Antibody Fv variants against a phosphopantetheine-binding protein

The binder covered an acidic, largely helical surface of a phosphopantetheine-binding protein from Alteromonadaceae.

Target sequence: MNNEQTLKTVITRLILEIAPEADIESLDPNEDFREELDLDSIDFMNLLEAVNLETGVTISESDYDQVNTLQSMIEYIESKK

Starting Fv: VH: QVQLQESGPGLVKPSETLSLTCTVSGFLGTNDEKHWVRQAPGKGLEWLGVILPLEGTMYNTPFTSRLTISVDTSKNQFSLKLSSVTAADTAVYYCARITRTKKAHWGQGTLVTVSS VL: EIVLTQSPDFQSVTPKEKVTITCRASQSVSKFLHWYQQKPDQSPKLLIKHASKLVSGIPSRFSGSGSGTDFTLTINSLEAEDAATYYCQQVDSLPRTFGQGTKLEIK

Predicted starting complex, target first:
Amino acid sequence: MNNEQTLKTVITRLILEIAPEADIESLDPNEDFREELDLDSIDFMNLLEAVNLETGVTISESDYDQVNTLQSMIEYIESKK
Amino acid sequence: QVQLQESGPGLVKPSETLSLTCTVSGFLGTNDEKHWVRQAPGKGLEWLGVILPLEGTMYNTPFTSRLTISVDTSKNQFSLKLSSVTAADTAVYYCARITRTKKAHWGQGTLVTVSS
Amino acid sequence: EIVLTQSPDFQSVTPKEKVTITCRASQSVSKFLHWYQQKPDQSPKLLIKHASKLVSGIPSRFSGSGSGTDFTLTINSLEAEDAATYYCQQVDSLPRTFGQGTKLEIK
């Protein structure tokens, strides 16, 4: 079982719960997913809180620029566990 | 069809607390964004704050010390309290609900006048 | 906070003409900008979401364009019912902010 694959599944599920119209299937994990998926400021904050509830990792405002892609968010979460 | 309606006193004395309730006639989802916006007579729209599904409330900076927004999901209602009001708080107050698919529903607005 | 500046503040317009309203953000908001219409004594009505996506039920004569700091709302063939005040709103960051409004009146 790959922990990166598990986090990818979790994060993409959370994105779809917040923004059901998001095109996850076409998302490049290294592209800025806010712009690619049309996630506005509230969608992004909801995602970060949902990630905190699911993983126990809090992503502070000072680190928002480090989690702007699916891949960078996975790496951030892994680094804090 | 979803409808929102603001209710509360139309006249509030200076230094007192302005209190409004927004009632949603349809379903008010826990994941809906619940916003308050106001408009002073002859002026533009001013965003006051929002209830987020998971993070609680976020307020516009000038209002962080005076504004409280809350929700009662059992009644399909969310509310606004603005303390220590002055004449500058005279405005039409709107509630708004934004769904996850970005459909926007606004109340009709209610005028609140702050006057002695 | 992000300041949105609309132009013009006021415009008197003739039916069937093309009307253009602009909104300039003090910093990039990507595509996270909405356009609202507000008729006298009515609540705001969302016309365009995310710069260019027309909301269901809004007439196709309305369109939006732009990205970053410069945005445009266009009404391609103005109708008398389009007399209203138009607001842009950025949704890129909190606090959300509105432009000052552009009032359109019919000649």

Numbering is sequential along each chain, and binder residues are marked VH or VL. The site centered on the target's D38–D40 loop and the following helix, which presented I42, M45, N46 and E49. Target E17–E21, R34 and E35 lay at its edges. All structures and binding effects were computed rather than measured, and may be mistaken. Each design was compared with its parent, the best sequence up to that point.

For the binder carrying VH T101->K, predicted association was disfavored relative to the parent. The CDR-H3 threonine had rested against target E21. The mutant could not be placed reliably, so its contacts offered no explanation. Threonine was kept.

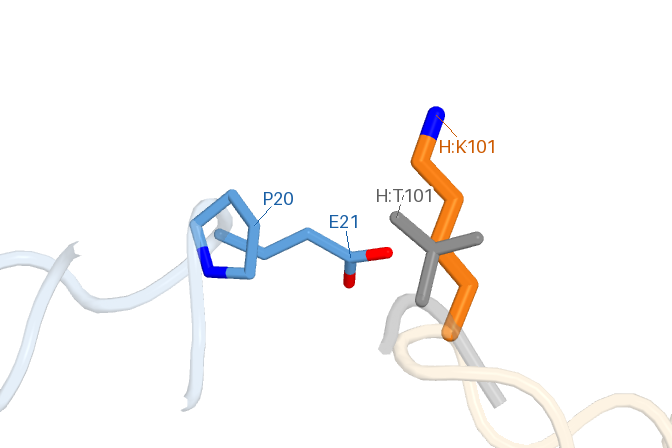
VH T101->K, with the old side chain in gray, the new one in orange and target P20 and E21 in blue. The close-ups each come from a single predicted structure, whose polar contacts are dashed; some don't hold up in repeat predictions, and the text doesn't count them.

After VH E33->N, predicted affinity was much higher. The CDR-H1 glutamate had held its negative charge near target D40 and D43. Asparagine preserved the contact with target I42 and added a hydrogen bond to target N46. That bond and the relief of repulsion probably both helped. This design became the parent.

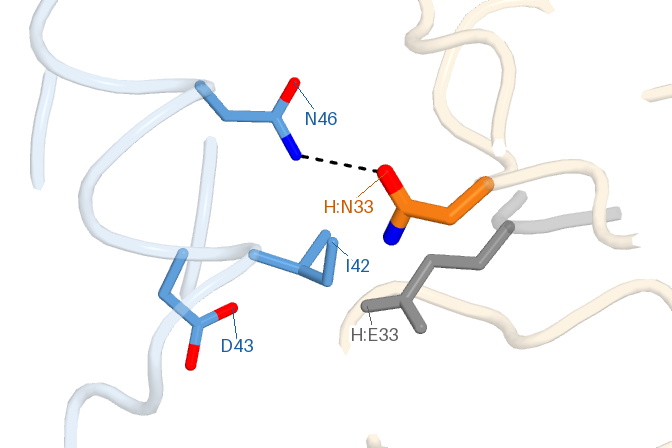
VH E33->N with target I42, D43 and N46.

VL R96->W seemed to enhance modelled affinity. In CDR-L3, both residues hydrogen-bonded to target S41 and touched target I42, but tryptophan gave up the salt bridge to target D40. Its broad ring may have suited the isoleucine well enough to outweigh that loss. The mutation was carried forward.

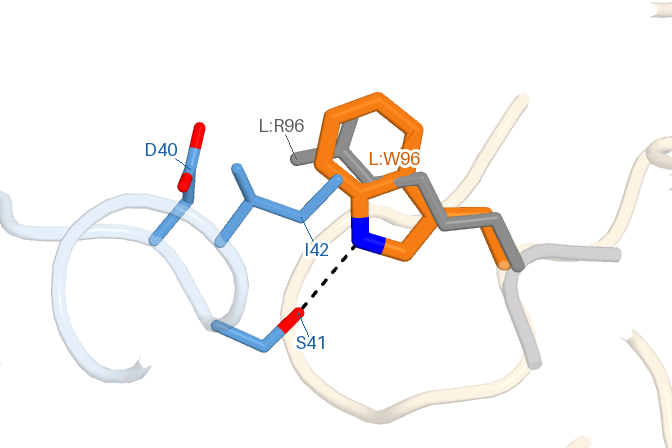
VL R96->W with target D40, S41 and I42.

When introduced together, VH V50->Y and VL V91->Y severely impaired predicted binding. The VH valine had touched target I42, while the VL valine lay against target D40 and bonded to target S41 through its backbone. No dependable structure emerged. Crowding by either ring was plausible, and both were dropped.

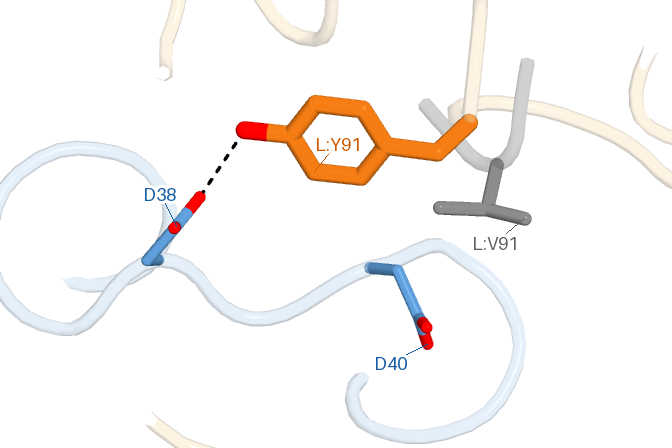
VL V91->Y with target D38 and D40.

With VH E55->G and VH M58->I in CDR-H2, computed association was favored over the parent. Glycine, like glutamate, only grazed target E49, and isoleucine took over methionine's contact with target M45. Less negative charge or a stiffer hydrophobic side chain could have helped, but the effects were not separated. Both mutations entered the parent.

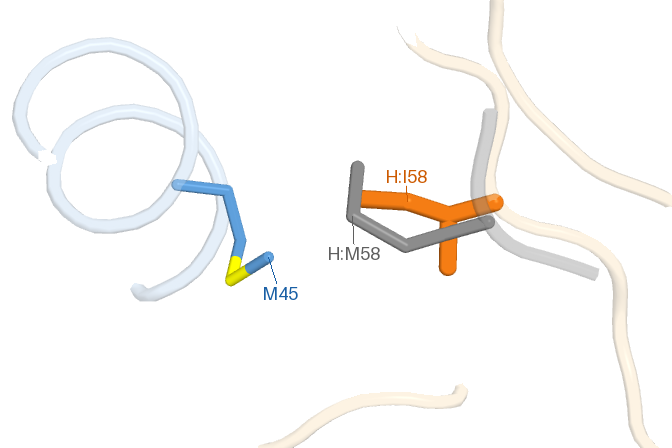
VH M58->I with target M45.

After VH P53->L, predicted affinity was about the same. Proline had scarcely reached target N46, whereas leucine contacted target I18 and N46 and bonded to the latter through its backbone. VH L54 lost contact with target L53, possibly offsetting these gains. The parent stood.

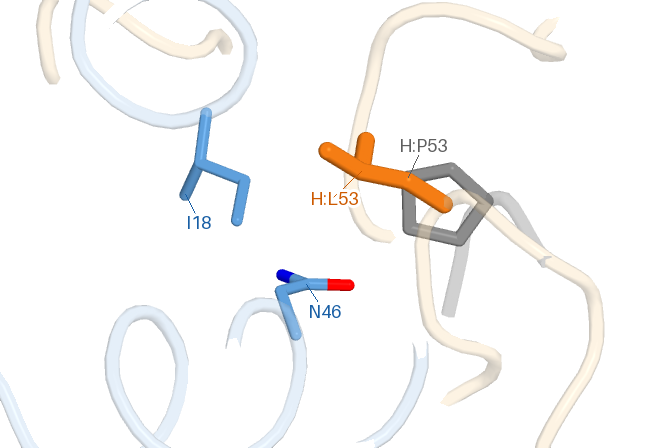
VH P53->L with target I18 and N46.

VH L52->I with VL F32->I appeared to diminish computed affinity. The VH isoleucine kept target M45 and N46 and reached target E49. The VL isoleucine kept target D38 and D40 but lost target L39, and nearby the VL D92 salt bridge to target R34 disappeared. The VL losses may have mattered, though neither mutation was tested alone. Neither was kept.

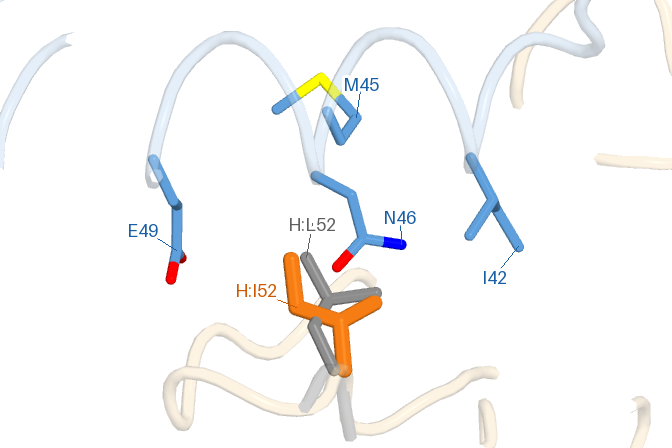
VH L52->I with target I42, M45, N46 and E49.

When introduced into this binder, VH R100->S had little effect on predicted binding. Serine still touched target P20 but lacked arginine's contact with target I18 and its hydrogen bond to the target E17 backbone, suggesting that these contributed little. Arginine stayed.

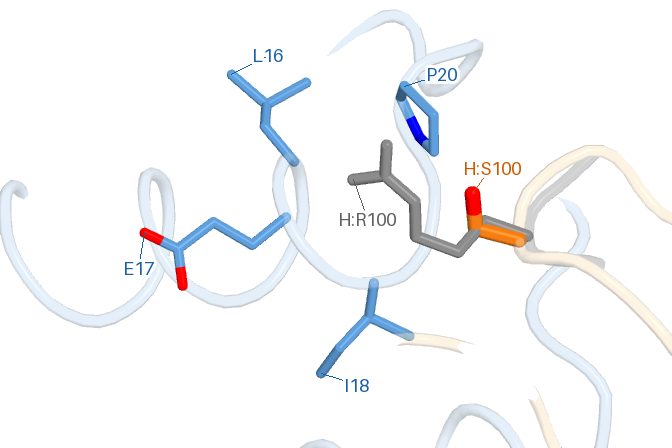
VH R100->S with target L16, E17, I18 and P20.

For the binder carrying VH N33->G, modelled association was strongly disfavored. Glycine made no lasting contact, forfeiting the packing against target I42 and the hydrogen bond to target N46. Asparagine therefore seemed to offer more than the mere absence of charge, and it was retained.

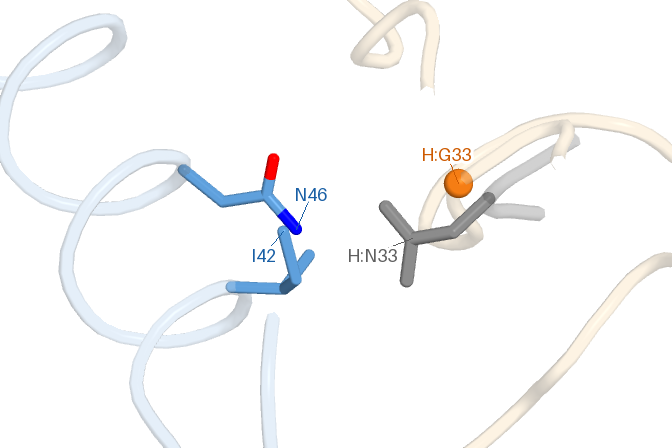
VH N33->G with target I42 and N46.

After VH G55->Y, predicted affinity was much lower. Tyrosine lay against target M45 and E49, where glycine had made hardly any contact. However, VH L52 shifted from target M45 and N46 to target I42, and VH G56 lost its backbone hydrogen bond to target E49. The ring probably unseated CDR-H2, and glycine was kept.

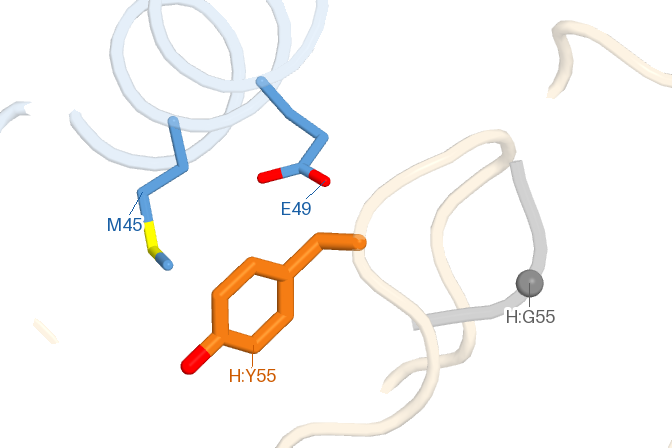
VH G55->Y with target M45 and E49, the old binder superimposed on the new pose.

VL H50->K seemed to leave computed affinity intact. The CDR-L2 histidine had only brushed target D38, while lysine leaned against it and hydrogen-bonded to its backbone. The added contact did not explain the unchanged result. Histidine remained.

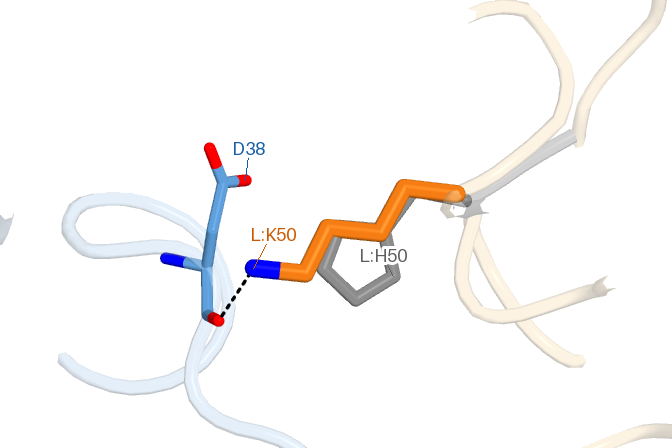
VL H50->K with target D38.

Introduced together in CDR-L3, VL V91->S and VL L94->T impaired predicted binding. Serine preserved the backbone bonding to target S41 and added a hydrogen bond to target D40. Threonine hardly reached target S41, I42 and M45, which leucine had covered. Lost hydrophobic packing was a likely cause, though not an isolated one. The pair was dropped.

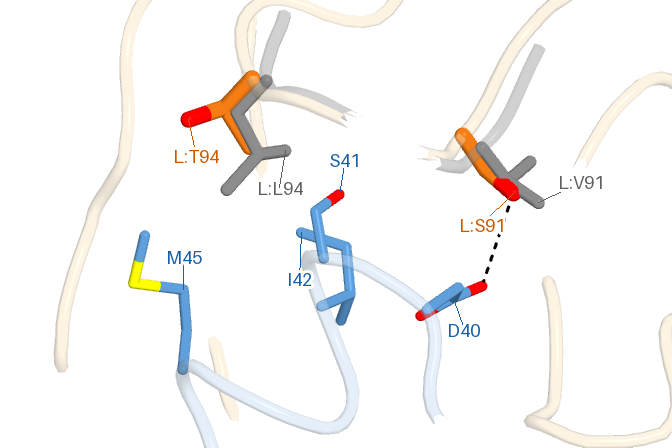
VL V91->S and VL L94->T with target D40, S41, I42 and M45.

With VH R100->K, computed association was on par with the parent. Lysine reproduced arginine's bond to the target E17 backbone and its contacts with target I18 and P20. As with serine, the position appeared tolerant, and the parent was unchanged.

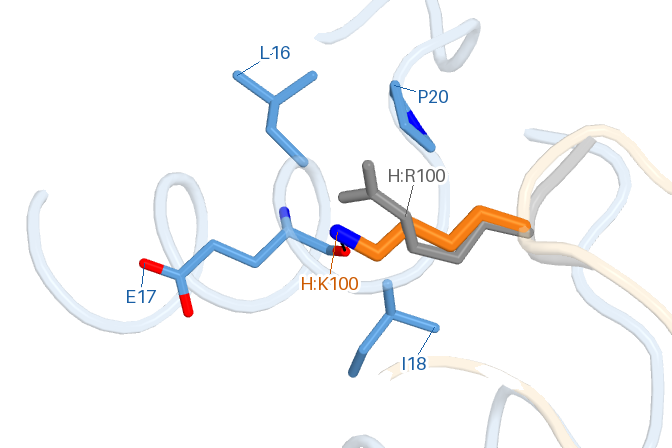
VH R100->K with target L16, E17, I18 and P20.

After VL K31->R in CDR-L1, predicted affinity was essentially the same. Arginine maintained the salt bridge to target D38 but lost the hydrogen bond to the target E35 backbone, apparently at little cost. Lysine stayed.

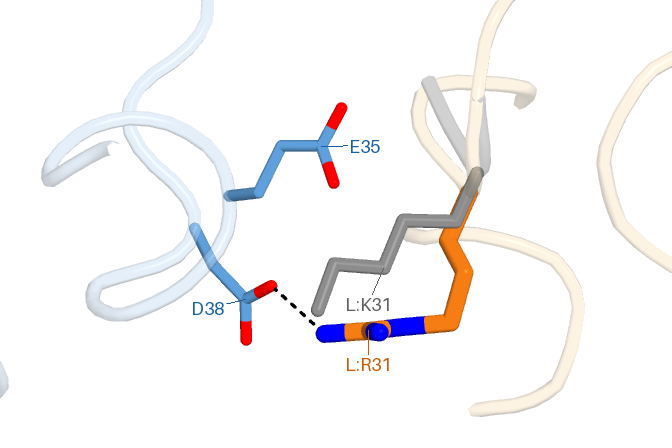
VL K31->R with target E35 and D38.

VH G55->Y with VL S30->R seemed to diminish modelled affinity. Tyrosine met target M45, and the VH G56 bond to target E49 was again lost. Arginine traded serine's hydrogen bond to target E35 for packing there and a salt bridge to target D32, but approached the positive target R34. The tyrosine's earlier result made it the likelier liability. Neither mutation was adopted.

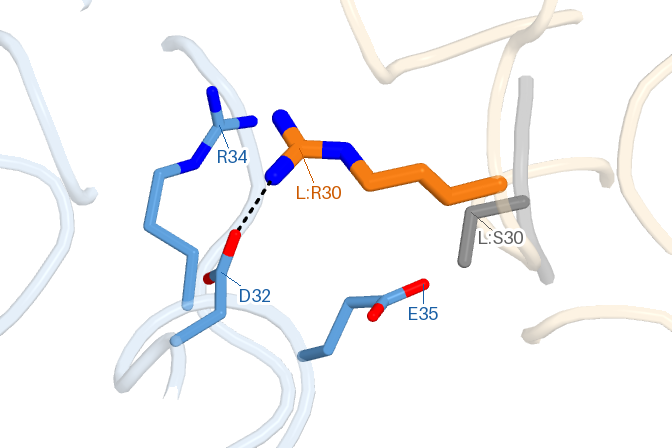
VL S30->R with target D32, R34 and E35.

When introduced into CDR-L3, VL S93->Q had no clear effect on predicted binding. Both residues merely skimmed target S41, which probably left little to gain or lose. Serine was retained.

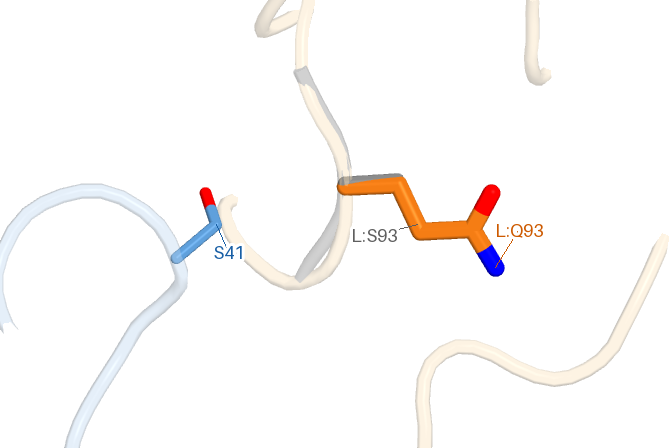
VL S93->Q with target S41.

For the binder carrying VH P53->R and VL K31->R, predicted association matched the parent. Unlike proline, the VH arginine formed a salt bridge to target E17 and engaged target I18 and N46. The VL arginine held neither of lysine's links to target E35 and D38. These changes may have cancelled or simply mattered little, and the parent stood.

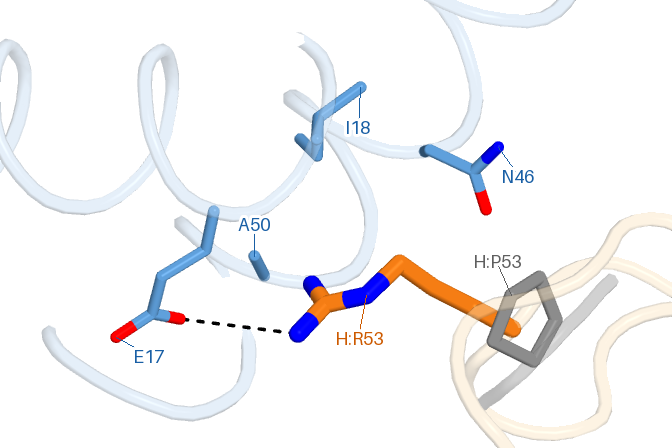
VH P53->R with target E17, I18, N46 and A50.

The best design overall carried VH E33->N, VH E55->G, VH M58->I and VL R96->W. It was predicted to bind far better than the starting Fv, and its interface was modelled with confidence.

Final Fv: VH: QVQLQESGPGLVKPSETLSLTCTVSGFLGTNDNKHWVRQAPGKGLEWLGVILPLGGTIYNTPFTSRLTISVDTSKNQFSLKLSSVTAADTAVYYCARITRTKKAHWGQGTLVTVSS VL: EIVLTQSPDFQSVTPKEKVTITCRASQSVSKFLHWYQQKPDQSPKLLIKHASKLVSGIPSRFSGSGSGTDFTLTINSLEAEDAATYYCQQVDSLPWTFGQGTKLEIK

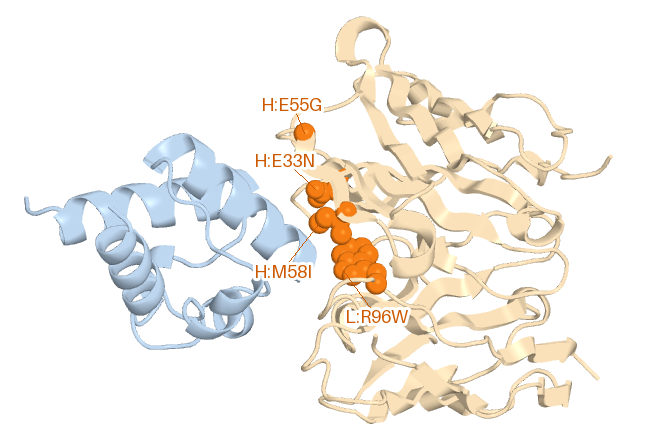
The final complex, with the target in pale blue, the binder in pale orange and side chains that differ from the start as orange spheres.

The predictions favored neutral, closely fitting side chains around target S41–N46. These were asparagine at VH 33 to hydrogen-bond with target N46, tryptophan at VL 96 against target I42, and glycine at VH 55 together with isoleucine at VH 58 near target E49 and M45. Evidence from paired mutations also supported keeping the compact VH V50 and VL V91, the hydrophobic VH L52 and VL L94, and the aromatic VL F32. Around this center, VH K102 formed salt bridges with target D40 and D43, VL K53 with target D38, and VL D92 with target R34, although none of these was varied.

The predictions disfavored glutamate or glycine at VH 33, a bulky ring at VH 55 and lysine at VH 101. VH 53, VH 100, VL 31, VL 50 and VL 93 tolerated the substitutions tried without benefiting. Despite the acidic surface, neither extra positive charge nor extra contacts reliably improved computed binding.